# Sequence swaps in a minibinder against TonB

The target was the protein TonB from *Flavobacterium*, possibly a single domain of it.

Target sequence: MKHVFLFLMFLATTAIFAQDENFPVEETVYRDSIVDVQPEFPGGIDEFYKFFYAQFKKPNVPSFVDKIMLSFVVEKDGSIDDVRIVHDAGFGTADQAVEIVRQSPRWTPGSKDGQPVRVLHTLPIAVVTED

Starting binder sequence: MEERLASKEEAEELAKEAKEGKLKKKSEKDLGDDMKVVKYEDEDIKVKFVYQTDNGEYRTVNVHPKNN

All structures and outcomes below were computed rather than measured, so real binding could differ from what the models predicted.

## 1. E3S and Q52E

The first mutant carried two swaps. Binder Glu3, in the N-terminal loop, formed a salt bridge with target Lys58 but sat close to the like charge of target Glu130. Binder Gln52, on the third strand, had no steady target contact. The modelled interface deteriorated, and the starting design remained the running best. The mutant was not placed dependably, so its new contacts could not be read. Serine carries no charge to hold Lys58, which may have contributed, but the two swaps were not separated.

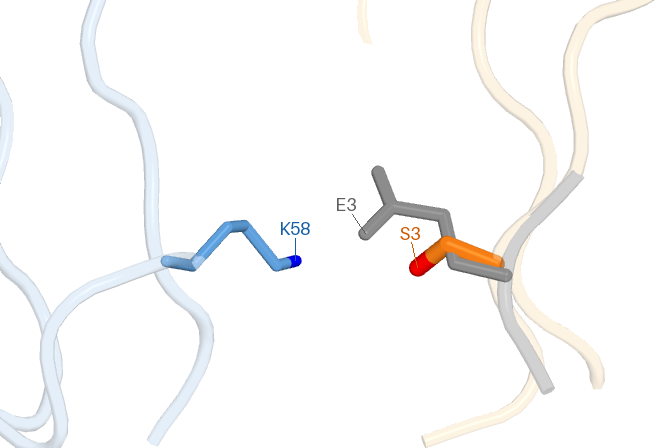
E3S laid onto the earlier design's pose, with the old side chain in gray, the new one in orange and target Lys58 in blue. In every panel, a dashed line is a polar contact in that particular model; only those that persist from model to model count as bonds in the text.

## 2. E3R

This mutant changed only Glu3, the loop residue bridged to target Lys58. The predicted effect was negative, and the swap was not kept. Again the model gave no trustworthy placement. Arginine would have suited Glu130, but it also brought a positive charge towards Lys58, a likely source of repulsion.

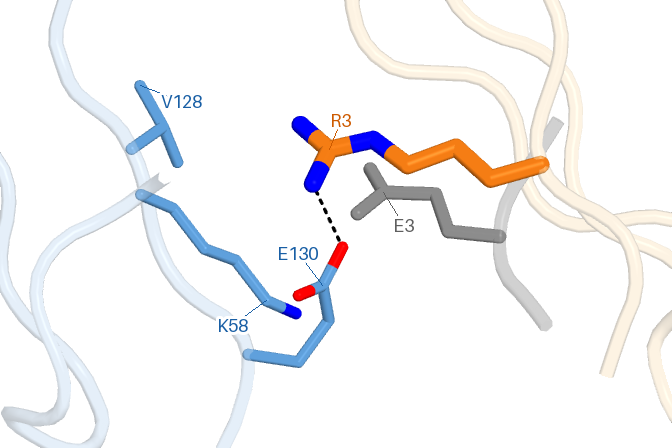
E3R, shown with target residues Lys58, Val128 and Glu130.

## 3. T60P and H64F

Both swaps lay on the binder's fourth strand. Thr60 packed against target Tyr49, on a helix, while His64 had no steady partner. The modelled interface improved, and both swaps were carried forward in a new running best. Pro60 lost the contact with Tyr49, but Phe64 settled against target Tyr53, and binder Leu5 now packed against both tyrosines. The added aromatic surface probably helped, although the two swaps were never tested apart.

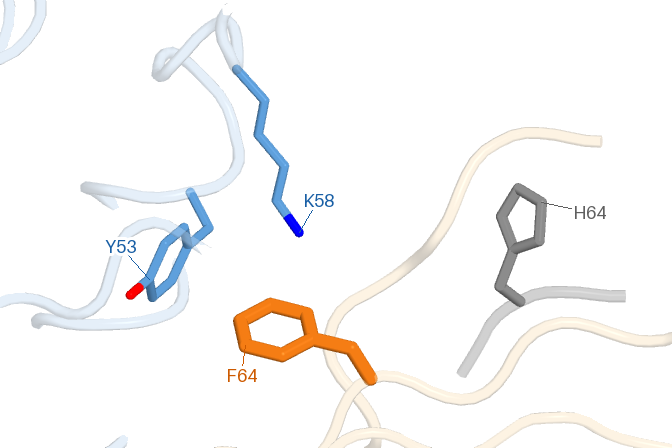
H64F, with the old binder laid onto the new pose, beside target Tyr53 and Lys58.

## 4. K29P and L31K

These swaps fell on the binder's first strand. The Lys29 side chain hydrogen-bonded to the backbone of target Val65 and packed against that residue. Leu31 covered target Val65, Asp66 and Lys67, and its backbone hydrogen-bonded to Lys67. The modelled interaction became much weaker, and the running best stood. No reliable pose emerged. Proline lacks the lysine amine, and Lys31 placed a second positive charge near Lys67; either change could have done harm.

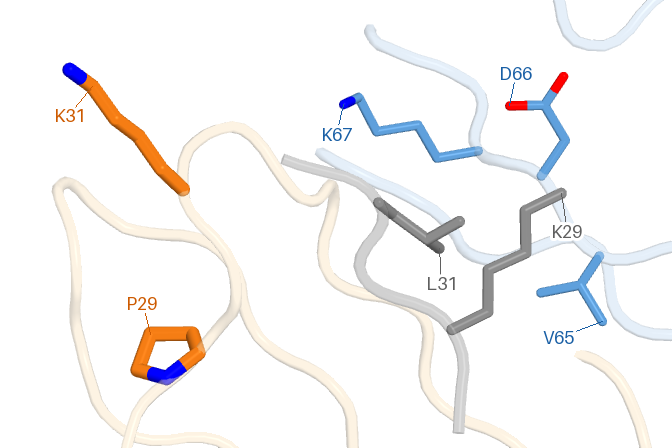
L31K and K29P laid onto the earlier design's pose, near target Val65, Asp66 and Lys67.

## 5. K48F and T53K

Lys48, on the third strand, packed against target Val128 and hydrogen-bonded through its side chain to the backbone of Thr129. Thr53, on the same strand, had no steady target contact. The predicted effect was positive, and this mutant became the running best with both swaps retained. Phe48 packed against Val128 and Glu130, and Phe64 also reached Val128. Lys53 still made no steady contact, so Phe48's nonpolar surface was the likelier contributor, though this was not isolated.

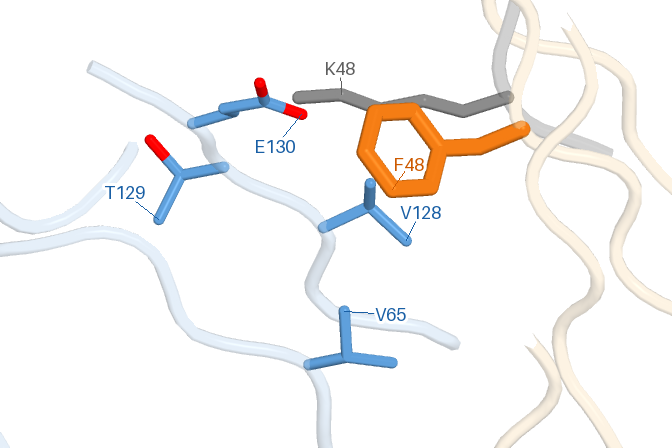
K48F, shown with target residues Val65, Val128, Thr129 and Glu130.

## 6. E2K and N62D

Glu2, in the N-terminal loop, had no steady target contact at this stage. Asn62, on the fourth strand, packed against target Tyr49. Together the swaps made the modelled interface deteriorate sharply, and neither was kept. With no dependable placement, the contacts did not explain which swap mattered. Both altered charge, one reversing it and the other adding it.

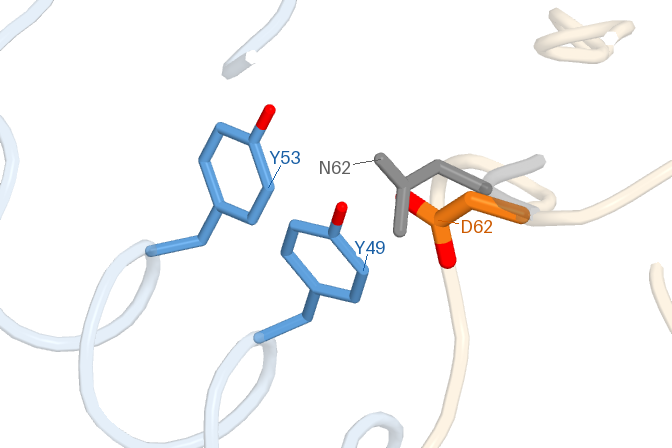
N62D laid onto the earlier design's pose, near target Tyr49 and Tyr53.

## 7. L5A and Q52M

Leu5, in the N-terminal loop, packed against target Tyr49, Lys50 and Tyr53. Gln52 made only slight contact with target Pro124. The modelled interaction weakened greatly, leaving the running best unchanged. Ala5 retained only faint contact with its three former partners, whereas Met52 packed properly against Pro124. Alanine's smaller side chain probably left the helix poorly covered, and the gain at position 52 did not make up for the overall loss.

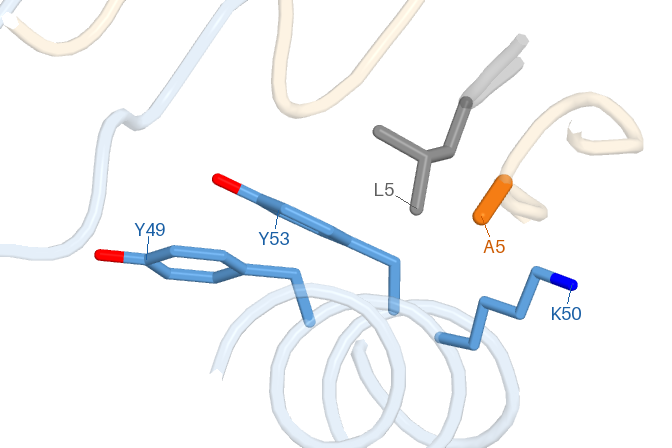
L5A, shown with target residues Tyr49, Lys50 and Tyr53.

## 8. L31W and F48W

Here two nonpolar residues were exchanged for tryptophan. Leu31 packed against target Val65, Asp66 and Lys67 and made its backbone hydrogen bond to Lys67; Phe48 packed against target Val128 and Glu130. The predicted effect was strongly negative, and the swaps were dropped. The pose could not be trusted. Tryptophan's extra bulk may have fitted poorly at one or both sites.

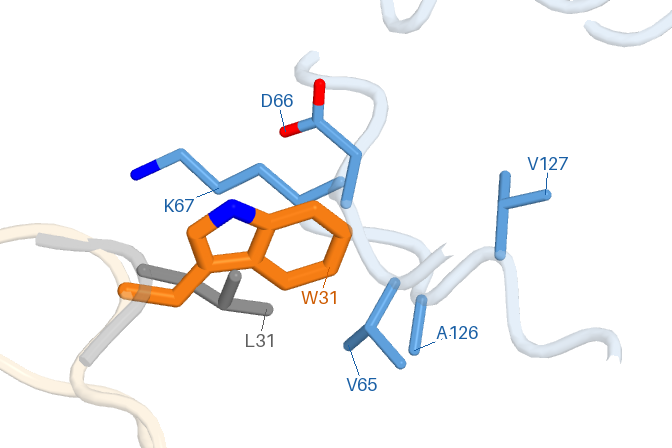
L31W laid onto the earlier design's pose, near target Val65, Asp66, Lys67, Ala126 and Val127.

## 9. M35Q

Met35, on the binder's second strand, packed against target Lys67, Pro124 and Ala126. After the single swap to glutamine, the modelled interface deteriorated, and methionine stayed in the running best. Gln35 kept Pro124 but lost Lys67 and Ala126. A polar side chain was probably a poorer match for this largely nonpolar patch.

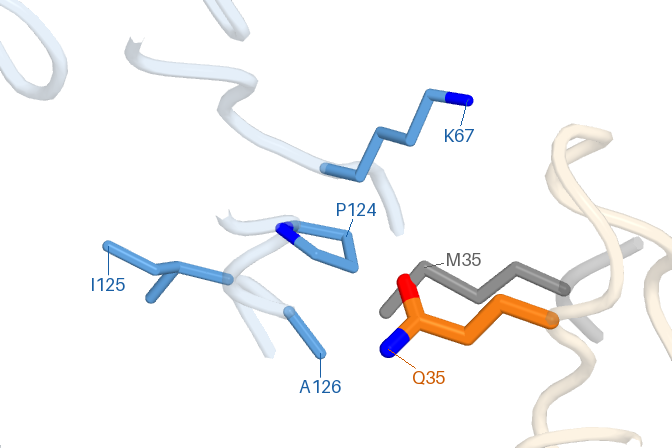
M35Q, shown with target residues Lys67, Pro124, Ile125 and Ala126.

## 10. K39R

Lys39, also on the second strand, formed a salt bridge with target Glu130. The swap to arginine preserved the positive charge. The modelled interaction was practically unchanged, and the running best was not replaced. Arg39 had only marginal contact with Glu130, while binder Lys66 gained a side-chain hydrogen bond to the backbone of Val128. That new bond may have offset the lost salt bridge.

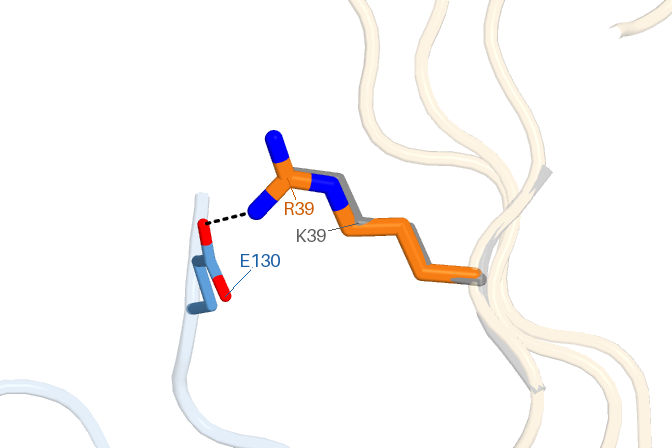
K39R, shown with target Glu130.

## 11. L31R and K39E

Leu31 again supplied its packing against target Val65, Asp66 and Lys67 and its backbone hydrogen bond to Lys67, while Lys39 bridged to target Glu130. This mutant altered both. The modelled interface deteriorated heavily, and neither swap was carried forward. No pose could be relied on. Each swap probably set like charges near each other, Arg31 by Lys67 and Glu39 by Glu130, but their shares were not separated.

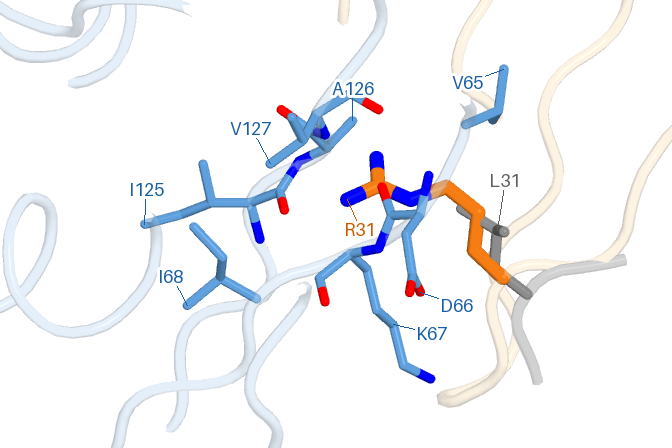
L31R laid onto the earlier design's pose, near target Val65, Asp66, Lys67, Ile68, Ile125, Ala126 and Val127.

## 12. D33Q and N62Y

Asp33, in a loop after the first strand, formed a salt bridge with target Lys67 and packed against Lys67 and Met69. Asn62 packed against target Tyr49. The predicted effect of the two swaps was negative, and the running best held. Gln33 kept only Met69. Tyr62 made new contacts, packing against Tyr53 and Val128 and hydrogen-bonding to Tyr53 and to the backbone of Ala126, but Phe64 lost Tyr53. Removing the charge that held Lys67 was a plausible cost, as was the displacement of Phe64.

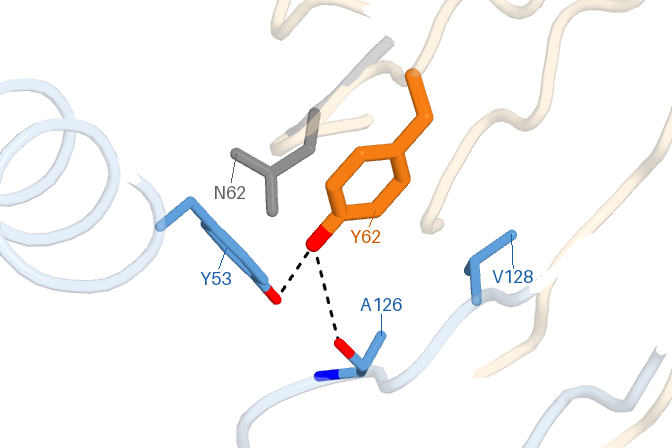
N62Y, with the old binder laid onto the new pose, beside target Tyr53, Ala126 and Val128.

## 13. L5E and V37T

Leu5 packed against target Tyr49, Lys50 and Tyr53, and Val37, on the second strand, against target Val65 and Val128. With both exchanged for more polar residues, the modelled interaction became far weaker, and the mutant was set aside. Its placement was unreliable. Both swaps probably reduced nonpolar packing, but the result did not apportion the loss.

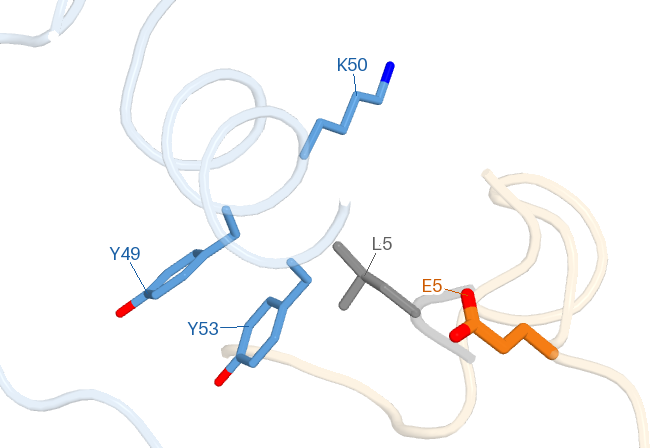
L5E laid onto the earlier design's pose, near target Tyr49, Lys50 and Tyr53.

## 14. L5I and V37F

The same two positions were changed again, this time to other nonpolar residues. Leu5 still covered Tyr49, Lys50 and Tyr53, and Val37 still packed against Val65 and Val128. The modelled interface deteriorated, so leucine and valine remained. Ile5 kept only Tyr53. Phe37 held both valines, yet Lys29 lost its packing against Val65, Leu31 lost Lys67 and Met35 lost Ala126. The larger Phe37 may have disturbed its neighbours, while the branched Ile5 covered less of the helix.

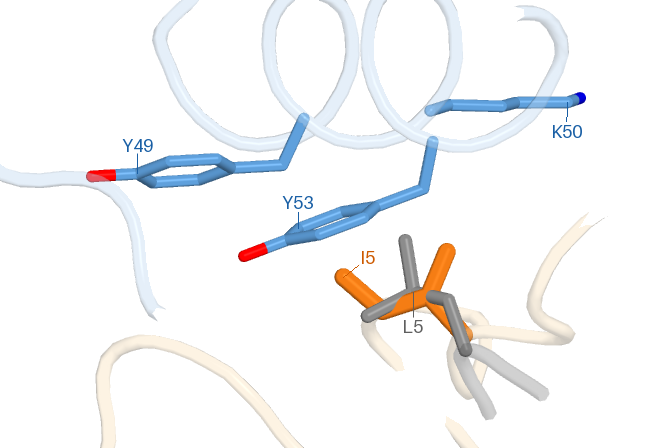
L5I, shown with target residues Tyr49, Lys50 and Tyr53.

## 15. E3F

Glu3 now held target Lys58 through both a salt bridge and a backbone hydrogen bond, and packed against Thr129. The single swap to phenylalanine gave up its charge. The modelled interface improved, and E3F entered the running best. Phe3 packed against Glu130, binder Glu2 took up packing against Lys58, and Phe48 extended to Val65. Nonpolar bulk, which serine lacked and arginine offered only with a charge, probably compensated for the lost salt bridge.

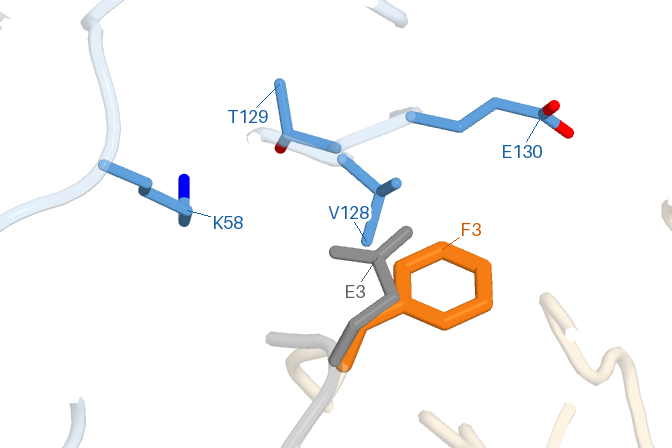
E3F, shown with target residues Lys58, Val128, Thr129 and Glu130.

## 16. K8R and V61T

Lys8, on the binder's first helix, formed a salt bridge with target Asp46. Val61, on the fourth strand, had only fleeting contact with Tyr49. Exchanging both left the modelled interaction about as strong as before, and the running best was retained. Arg8 kept the salt bridge, as its matching charge would suggest; Thr61 had no steady contact, and Leu5 lost Lys50.

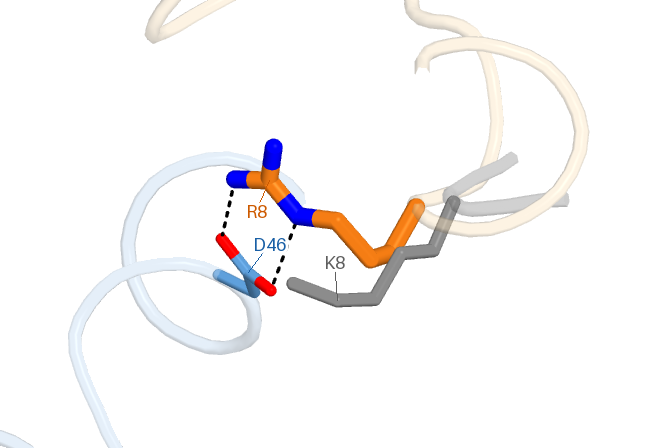
K8R, shown with target Asp46.

## 17. Q52L and N62V

Gln52 lightly contacted target Tyr49 and Pro124, and Asn62 packed against Tyr49. The predicted effect of this pair was strongly negative, and neither swap was kept. The binder shifted on the target: Leu52 only grazed Ile45 and Tyr49, Val62 lost steady contact, and Phe3 moved from Glu130 to Tyr53. The shift probably cost established contacts, but this mutant alone could not show which swap caused it.

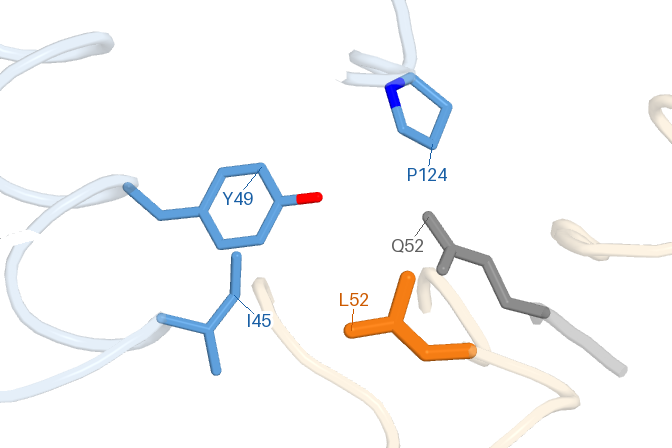
Q52L, shown with target residues Ile45, Tyr49 and Pro124.

## 18. N62V

This mutant tested the Asn62 swap alone, starting from the same packing against Tyr49. The modelled interface deteriorated greatly, and asparagine stayed. Val62 itself packed against both Tyr49 and Tyr53, so its own contacts did not explain the result. Elsewhere, Glu2 lost Lys58, Leu5 lost Tyr49 and Lys46 lost its salt bridge with Glu130, which may account for part of it.

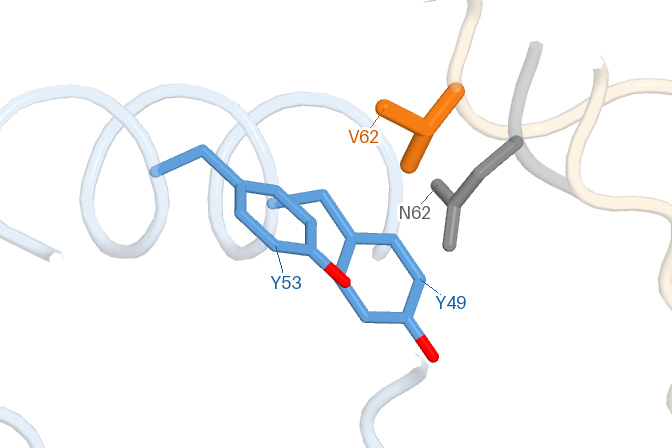
N62V, shown with target residues Tyr49 and Tyr53.

## 19. F48Y

Phe48 packed against target Val65, Val128 and Glu130. Tyrosine kept the aromatic ring and added a hydroxyl group. The predicted effect was negative, and phenylalanine was retained. Tyr48 held both valines and hydrogen-bonded to Glu130, but Glu2 lost Lys58, Val37 lost Val128 and Lys66 lost its hydrogen bond to the backbone of Glu130. The added polar group probably did not repay those losses.

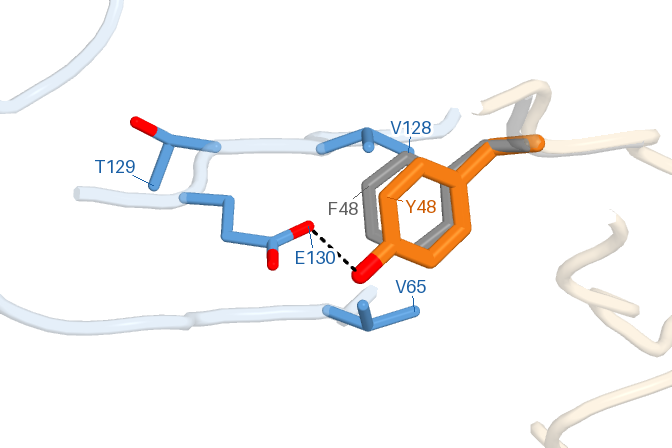
F48Y, shown with target residues Val65, Val128, Thr129 and Glu130.

## The final design and what the target favored

The overall best was the E3F mutant, which also carried T60P, H64F, K48F and T53K. Its modelled interface was far stronger than that of the starting design, and its pose was predicted with confidence.

Final binder sequence: MEFRLASKEEAEELAKEAKEGKLKKKSEKDLGDDMKVVKYEDEDIKVFFVYQKDNGEYRPVNVFPKNN

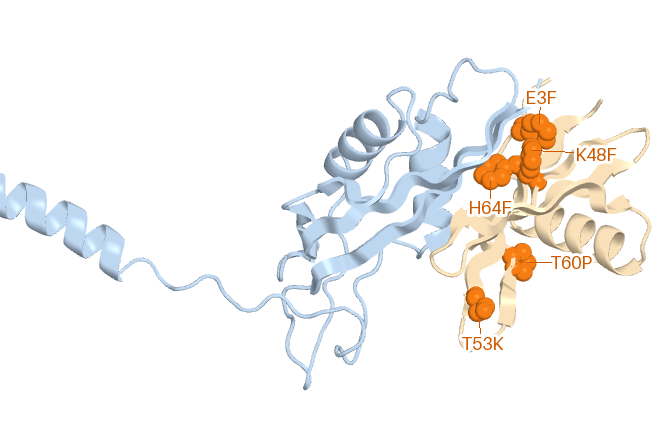
The whole final complex, with the target in pale blue, the binder in pale orange and the side chains that differ from the start as orange spheres.

The predictions favored nonpolar side chains of fitted size at the center of the interface. Leu5 covered the target helix at Tyr49, Lys50 and Tyr53, and every replacement tried there accompanied a loss, though always alongside a second swap. Leu31 lay over Val65, Asp66 and Lys67; lysine, arginine and tryptophan all appeared in much weaker mutants, again never alone. Met35 suited Pro124 and Ala126 better than glutamine did, and Val37 was best left as valine, with the same doubt about paired swaps.

Phenylalanine was favored at positions 3, 48 and 64, where it met Glu130, the Val65 and Val128 patch, and Tyr53 with Val128. Only E3F was isolated as a gain, while F48Y showed that a hydroxyl group at position 48 was unhelpful.

Around this core, the predictions favored matched charges: a positive residue at 8 facing Asp46, and Asp33 facing Lys67. At position 39, lysine and arginine scarcely differed, whereas glutamate appeared in a much weaker mutant. Asn62 was best kept, since valine alone was strongly unfavorable for reasons its own contacts did not reveal. The changes to avoid were positive charge near Lys58 or Lys67, shrinkage at Leu5, and the assumption that more contacts at one residue meant a better interface overall.